Engineer: The target is a GIY-YIG domain-containing protein from the Parcubacteria group, possibly just one domain of it.

Target sequence: MFFYIYLLRSLRDERFYIGFTTDIGARLEKHNLGKVYWTKRSLPWKLVYYEAYISKMDALTREKQLKRFAKGFAQLRRRLPGTLKLQR

Starting nanobody, numbered sequentially along the chain: EVQLVESGGGLVQAGGSLRLFCAASGFITSAFQIAWLRQAPGKRREWVALITKKNKTNYADSVKDRFTISRDNAKNTVSLQMNSLKPEDTAIYFCARIEILPRTLWGQGTQVTVSS

Predicted structure:
Amino acid sequence: MFFYIYLLRSLRDERFYIGFTTDIGARLEKHNLGKVYWTKRSLPWKLVYYEAYISKMDALTREKQLKRFAKGFAQLRRRLPGTLKLQR
Amino acid sequence: EVQLVESGGGLVQAGGSLRLFCAASGFITSAFQIAWLRQAPGKRREWVALITKKNKTNYADSVKDRFTISRDNAKNTVSLQMNSLKPEDTAIYFCARIEILPRTLWGQGTQVTVSS
């Protein structure tokens, strides 16, 4: 069983959201049904990146690193120029 | 070839109704989340409605109770029934396939114009 950290981008306003889940498909559906407080204002969302870990703790650690807002996420964005350029 | 094509747009008086269609070729709509968005000139793109793979639906507050999204698996289409139309509903309407691929699949759009 894998543990995922994932990155969503809003099709409405191009905002980003970082989350943790064991089921990306079910989690994306929950976001787009408006059932997640932090994302319901920027519907709809698409998945643009994810990382999979066999260790739950490794995934949670990674999520915290990315959510340390400007520094962690900024480093990830520098690795994704093609991905973020194609997200229209 | 994989594409979405919108149809059913047109000119309608305020209070009237229109039904938009989003026809898919090259894939089955029931395997994806499908959304309707709209954009008026000089305004930001706005989400309208979404239908999930399990046929659950969600709507923007501005269209709730007036618009209904539905899927017809036999015709491989997603439709948007728009009732009680207002001038503020005037826009180009797009359907989109939501997925994890490098880009979102969009249709070309269909114009809806609601006159006073």

Analyst: All structures and binding effects here come from computation, not measurement.

Engineer: The first round is A35F/P102M. In the binder, A35 in CDR1 only grazes target P44, and P102 in CDR3 makes a backbone hydrogen bond to target Q87. What happens?

Analyst: The pair is predicted to be harmless, with no real gain, so the starting design stays. F35 packs against target N32 and P44, and the backbone at 102 bonds to target K46 instead. Binder Q33 and T52 lose their hydrogen bonds, which may offset the added packing.

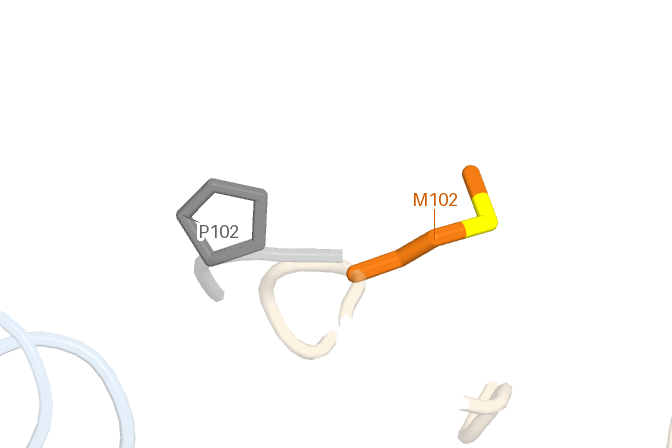
P102M, with the old binder overlaid on the new pose, the old side chain gray and the new one orange; target residues, blue in close-ups, are too distant to appear. The close-ups each come from a single predicted structure, whose polar contacts are dashed; the discussion ignores those that don't recur across predictions.

Engineer: What about K56R? This CDR2 lysine rests on target L33.

Analyst: That is predicted to be harmless too, and is not kept. Arginine preserves the L33 contact, as another long, positive side chain might, and lies near the like charge of target K35.

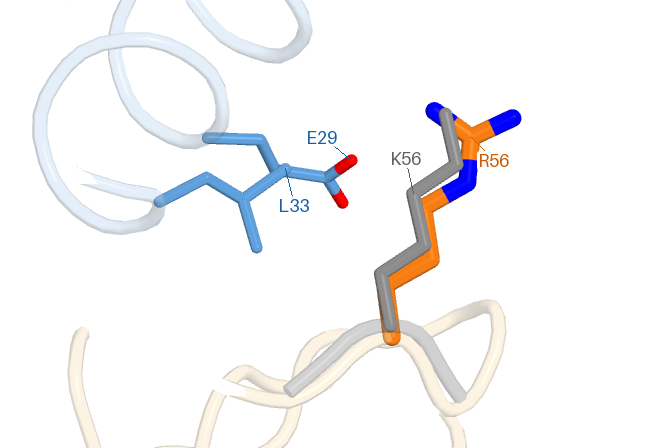
K56R beside target E29 and L33.

Engineer: Next is Q33S/P102F. Binder Q33, in CDR1, hydrogen-bonds to target N32, and P102 has its backbone bond to target Q87.

Analyst: The predicted effect is neutral, so we stay with the start. S33 has no stable contact, while F102 bonds to target K46 through its backbone. Binder L37 gains packing on target P44, and T52 loses its bond to target E29. Gains and losses may cancel.

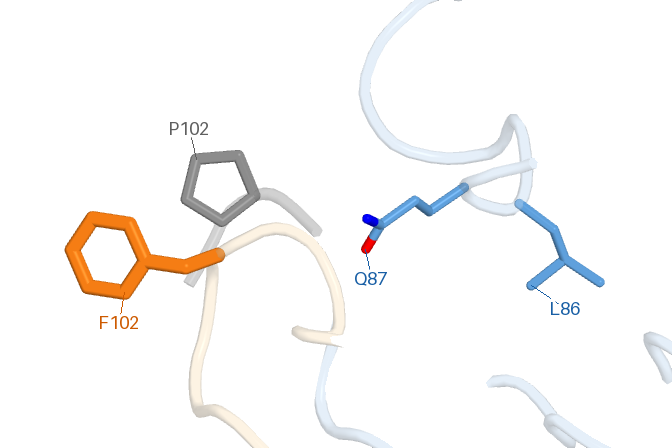
P102F with target L86 and Q87.

Engineer: And E99A/T104V, both in CDR3? E99 only brushes target K46 and L47. T104 packs on target L11 and hydrogen-bonds to K46.

Analyst: Together they are predicted to be helpful, giving the best design so far. A99 makes little contact, while V104 packs against both L11 and K46, and binder W106 now reaches L11 too. Valine resembles threonine in shape but lacks the hydroxyl, which plausibly suits a leucine and the hydrocarbon stem of a lysine. Dropping the glutamate could also matter, so neither mutation gets sole credit.

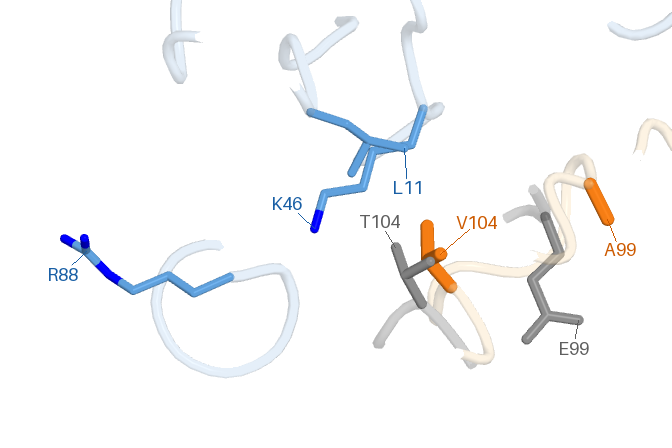
E99A/T104V with target L11, K46 and R88.

Engineer: On that design, how does I98L fare? The CDR3 isoleucine lies against target L11 and P44.

Analyst: It is predicted to be harmful, so I98 stays. Leucine holds on to P44 but loses L11. The two side chains are the same size, so the position of the branch probably decides whether both target residues can be covered.

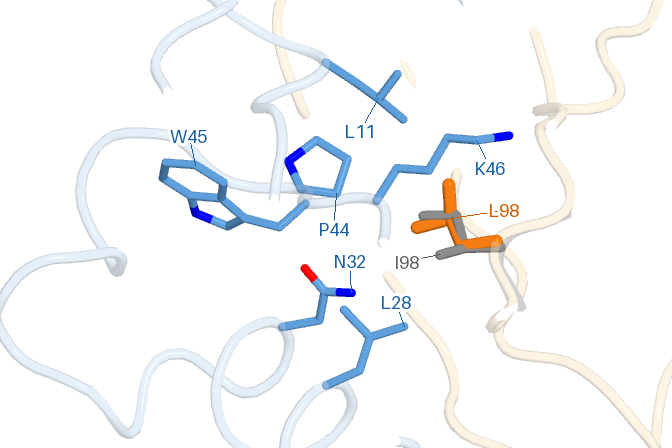
I98L among target L11, L28, N32, P44, W45 and K46.

Engineer: Then T52R/V104N. T52 in CDR2 packs on target E29 and L33, and V104 on target L11 and K46.

Analyst: This pair is predicted to be very harmful and is dropped. No reliable binding pose emerges, so there are no new contacts to read. Arginine could crowd the helix, or asparagine could spoil the nonpolar packing at L11, but this round cannot separate them.

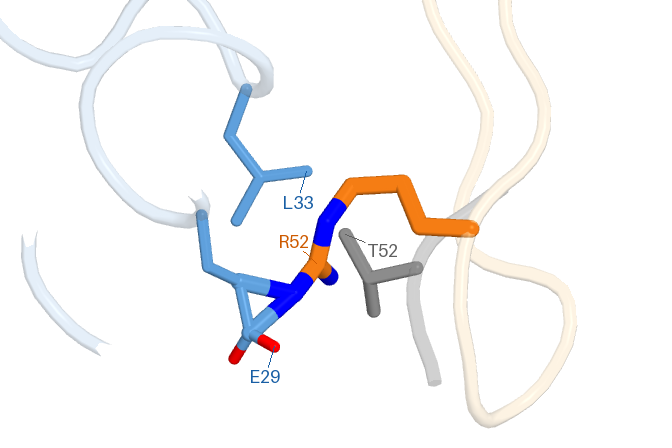
T52R near target E29 and L33.

Engineer: What does N58I do? Binder N58, in CDR2, hydrogen-bonds to the backbone of target N32 and L33 and also packs on L33.

Analyst: The prediction is that it is harmful, with the pose left uncertain, so N58 remains. Isoleucine has no side-chain amide to make those bonds, and the target backbone here probably needs a polar partner.

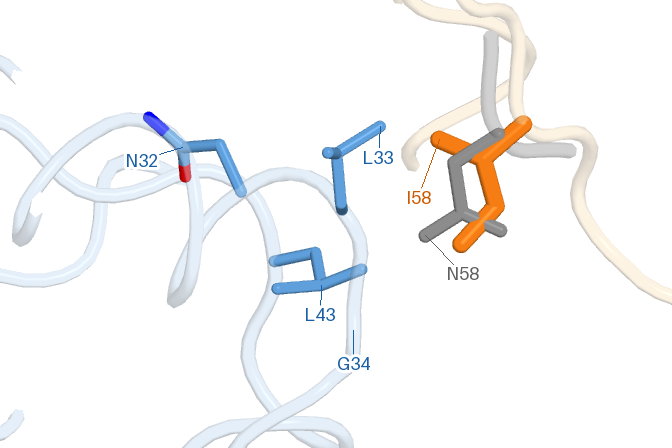
N58I with target N32, L33, G34 and L43.

Engineer: Now L50H. This CDR2 leucine sits against target N32.

Analyst: It is predicted to be severely harmful, and we keep leucine. The model finds no convincing pose. A flat, polar ring may fit poorly where the branched, nonpolar side chain sat.

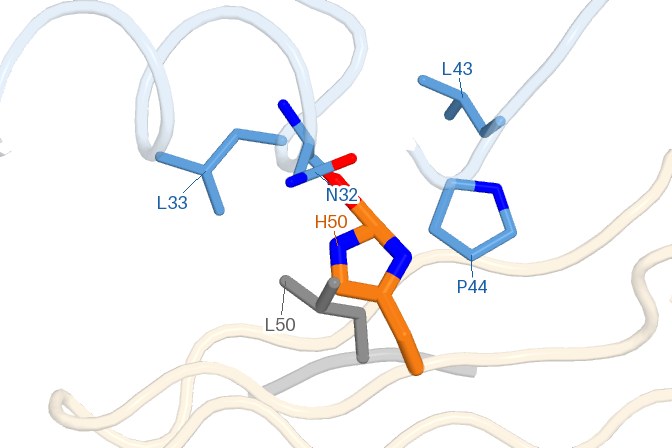
L50H with target N32, L33, L43 and P44.

Engineer: And L50G, at that same contact with target N32?

Analyst: Glycine is also predicted to be very harmful, again without a dependable pose, and is discarded. Removing the side chain presumably leaves a gap against N32, and may loosen the binder's own strand.

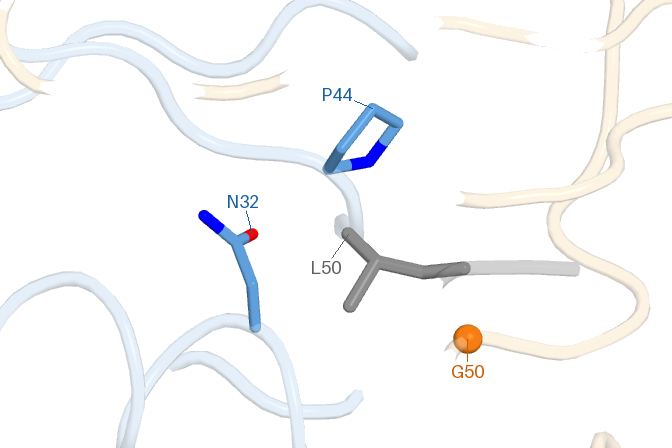
L50G near target N32 and P44.

Engineer: What about I100L in CDR3? The isoleucine currently packs on target I24 and L47.

Analyst: This mutation is predicted to be helpful and joins the best design so far. Leucine keeps both contacts and adds target G25. Branching farther from the backbone seems to let it settle against the helix, where glycine leaves room.

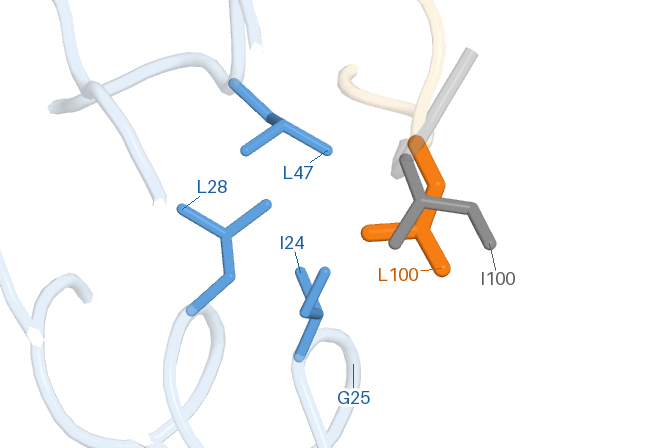
I100L with target I24, G25, L28 and L47.

Engineer: Next, Q33N. Binder Q33 now packs on target E29 as well as hydrogen-bonding to target N32.

Analyst: That is predicted to be highly harmful, so glutamine stays. Asparagine makes no lasting contact, probably because its amide sits one carbon short. Serine also lost contact without a net cost, but it came with P102F on the starting design, so reach may not be the whole explanation.

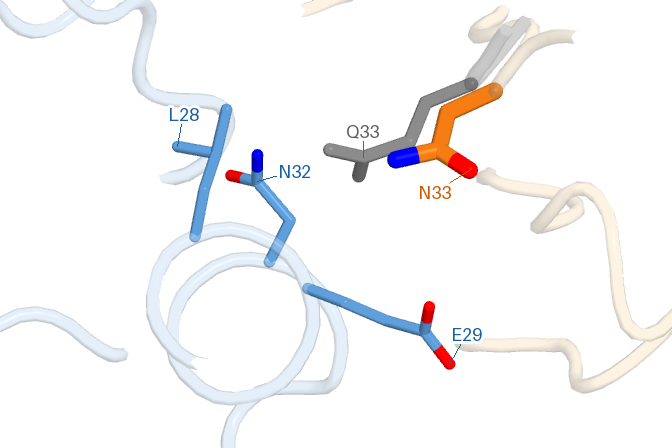
Q33N with target L28, E29 and N32.

Engineer: How about L50T/L100W? Binder L50 covers target N32, and L100 lies on target I24, G25 and L47.

Analyst: The combination is predicted to be very harmful and is set aside. Its pose cannot be trusted. Tryptophan may be too bulky for that patch, but the other replacements of L50 were damaging alone, so threonine could be enough to explain it.

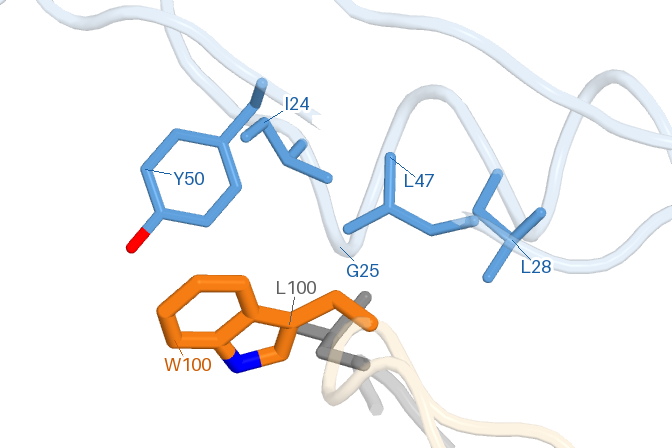
L100W with target I24, G25, L28, L47 and Y50.

Engineer: Then P102H alone. In the best design so far, this proline packs on target V48 and its backbone bonds to target K46.

Analyst: Histidine is predicted to be helpful, and we carry it forward. The V48 contact goes, but the K46 bond stays, and binder A99 and L100 add their own backbone bonds to K46. Binder R103 also packs on target L86. Removing proline's constraint may let CDR3 align with the target strand. Methionine and phenylalanine brought no gain here, though each came with another mutation on the starting design.

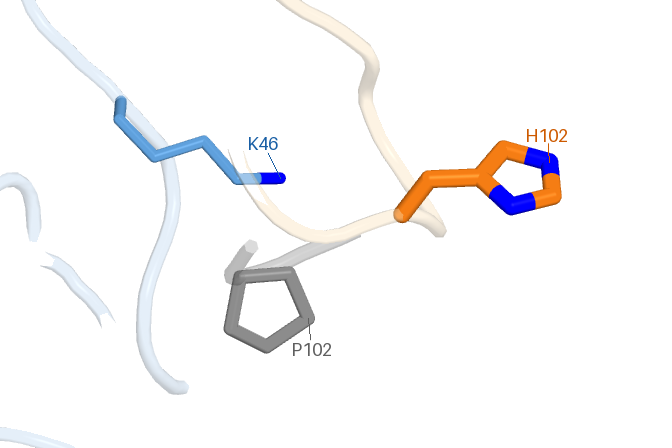
P102H near target K46, with the old binder overlaid on the new pose.

Engineer: What happens with L50S, replacing the leucine that packs on target N32?

Analyst: It is predicted to be strongly harmful, so L50 is retained. Serine hardly reaches N32, and binder Q33 and N58 both lose their hydrogen bonds to that residue. The leucine appears to support the polar contacts around it.

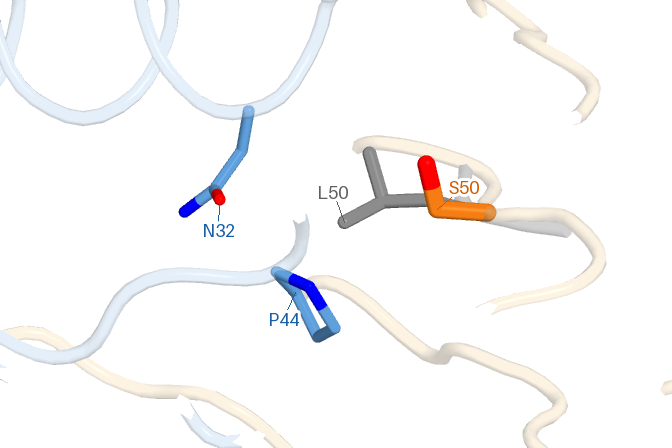
L50S with target N32 and P44.

Engineer: Now T52I/K56R. Binder T52 packs on target E29 and L33, while K56 rests on L33, close to the positive target K35.

Analyst: The pair is predicted to be helpful and becomes the best design so far. Both positions keep their contacts. Framework R45 and F94 gain packing on target R88, and L37 on target L11, although binder L100 loses its K46 bond and R103 its L86 contact. Isoleucine plausibly offers L33 a better nonpolar surface. K56R alone was neutral, which points toward I52, but that was on the starting design.

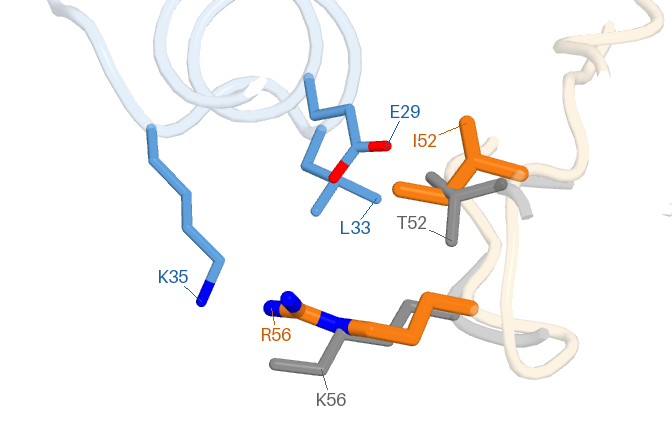
T52I/K56R with target E29, L33 and K35.

Engineer: On this updated design, what does L50H do? The leucine still sits against target N32.

Analyst: Once more it is predicted to be very harmful, and is not adopted. This time histidine packs on N32 and hydrogen-bonds to its backbone. However, binder N58 loses its bond to that backbone, and R45 and F94 lose contacts with target L11 and R88. The new bond seems to come at the expense of the wider fit.

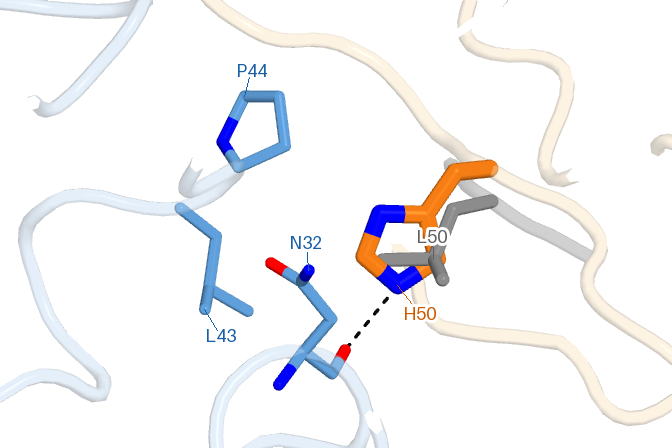
L50H with target N32, L43 and P44.

Engineer: And F32D? This CDR1 phenylalanine has no persistent contact with the target.

Analyst: It is predicted to be helpful, so it enters the best design so far. Aspartate has no stable contact either, though binder L100 regains its backbone bond to target K46. The effect may be indirect, through loop shape or a negative charge suiting this basic target, but the contacts do not settle it.

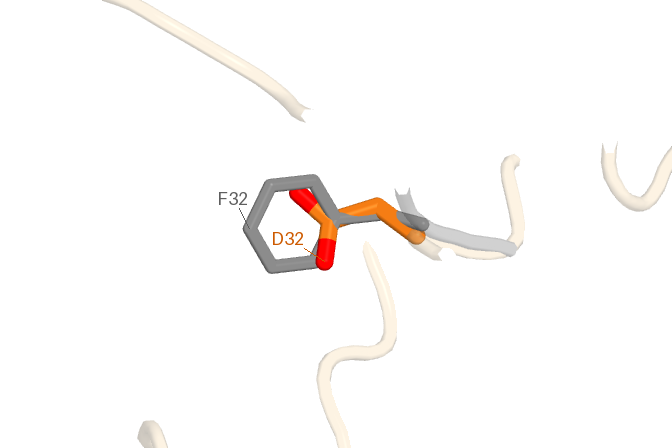
F32D, with no target residue near enough to be drawn.

Engineer: What about R56I/V104Q? Binder R56 now forms a salt bridge with target E29 and packs on L33. V104 packs on target L11 and K46.

Analyst: Together these are predicted to be very harmful, and neither is kept. I56 retains L33 and binder K53 takes up a salt bridge with E29, but Q104 has no stable contact. Binder F94, L100 and W106 lose contacts too. As with asparagine earlier, a polar amide at 104 is suspect, but neither amide appears alone.

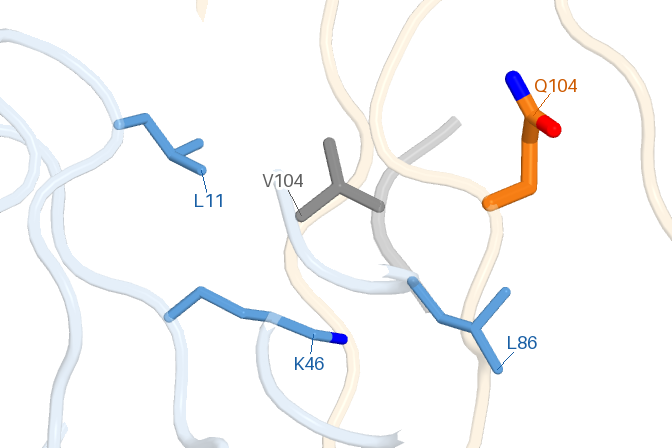
V104Q with target L11, K46 and L86.

Engineer: Then I52K, where the isoleucine packs on target E29 and L33.

Analyst: Lysine is predicted to be very harmful, so isoleucine stays. It packs on E29 and forms a salt bridge with it, yet gives up L33, while binder L37, F94 and W106 lose contacts with target L11, R88 and L86. An exposed charge pair probably cannot repay the lost packing.

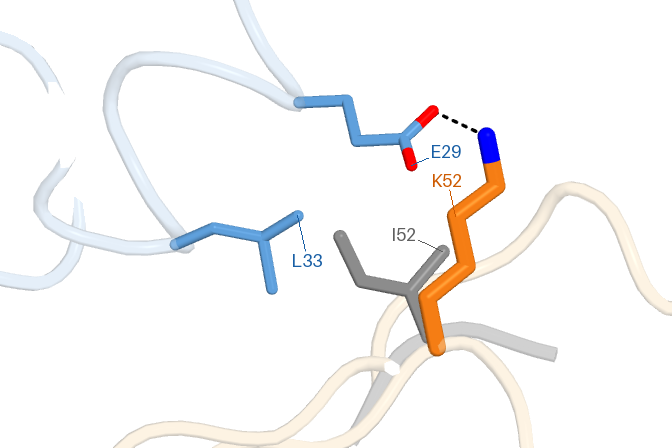
I52K with target E29 and L33.

Engineer: Which design is best overall?

Analyst: The one carrying F32D/T52I/K56R/E99A/I100L/P102H/T104V. It is predicted to bind far better than the start, with a well-defined modelled interface.

Final sequence: EVQLVESGGGLVQAGGSLRLFCAASGFITSADQIAWLRQAPGKRREWVALIIKKNRTNYADSVKDRFTISRDNAKNTVSLQMNSLKPEDTAIYFCARIALLHRVLWGQGTQVTVSS

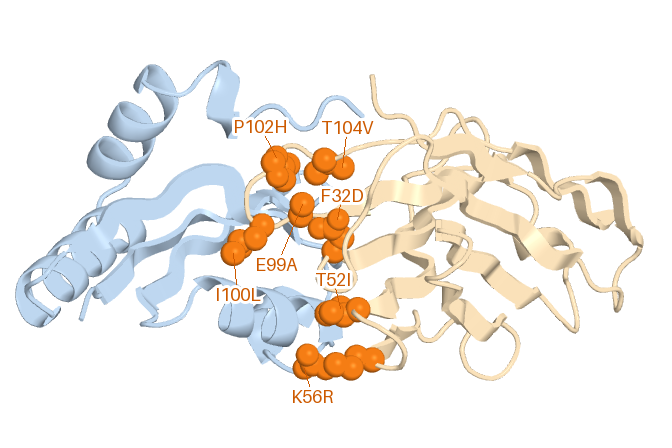
The whole final complex, with the target pale blue, the binder pale orange and side chains that differ from the start as orange spheres.

Engineer: So what does this target want from a binder?

Analyst: Around target E29, N32 and L33, the predictions favor nonpolar packing beside well-placed polar groups. That means binder L50 against N32, I52 against E29 and L33, Q33 reaching N32, and N58 bonding to the target backbone. R56 can pair with E29.

In CDR3 they favor aliphatic side chains of the right shape: I98 on target L11 and P44, L100 on target I24, G25 and L47, and V104 on L11 and K46. The backbone of binder A99, L100 and H102 bonds to K46. Framework L37, R45, W47, F94 and W106 extend the interface across target L11, L43, P44 and R88, and binder D32 is favored without direct contact.

The predictions argue against small or polar replacements for L50, asparagine at 33, isoleucine at 58, leucine at 98 and lysine at 52. Amides at 104, arginine at 52 and tryptophan at 100 also look unfavorable, though only in paired mutations. Here, a new hydrogen bond or salt bridge is not expected to help if it disturbs the surrounding fit.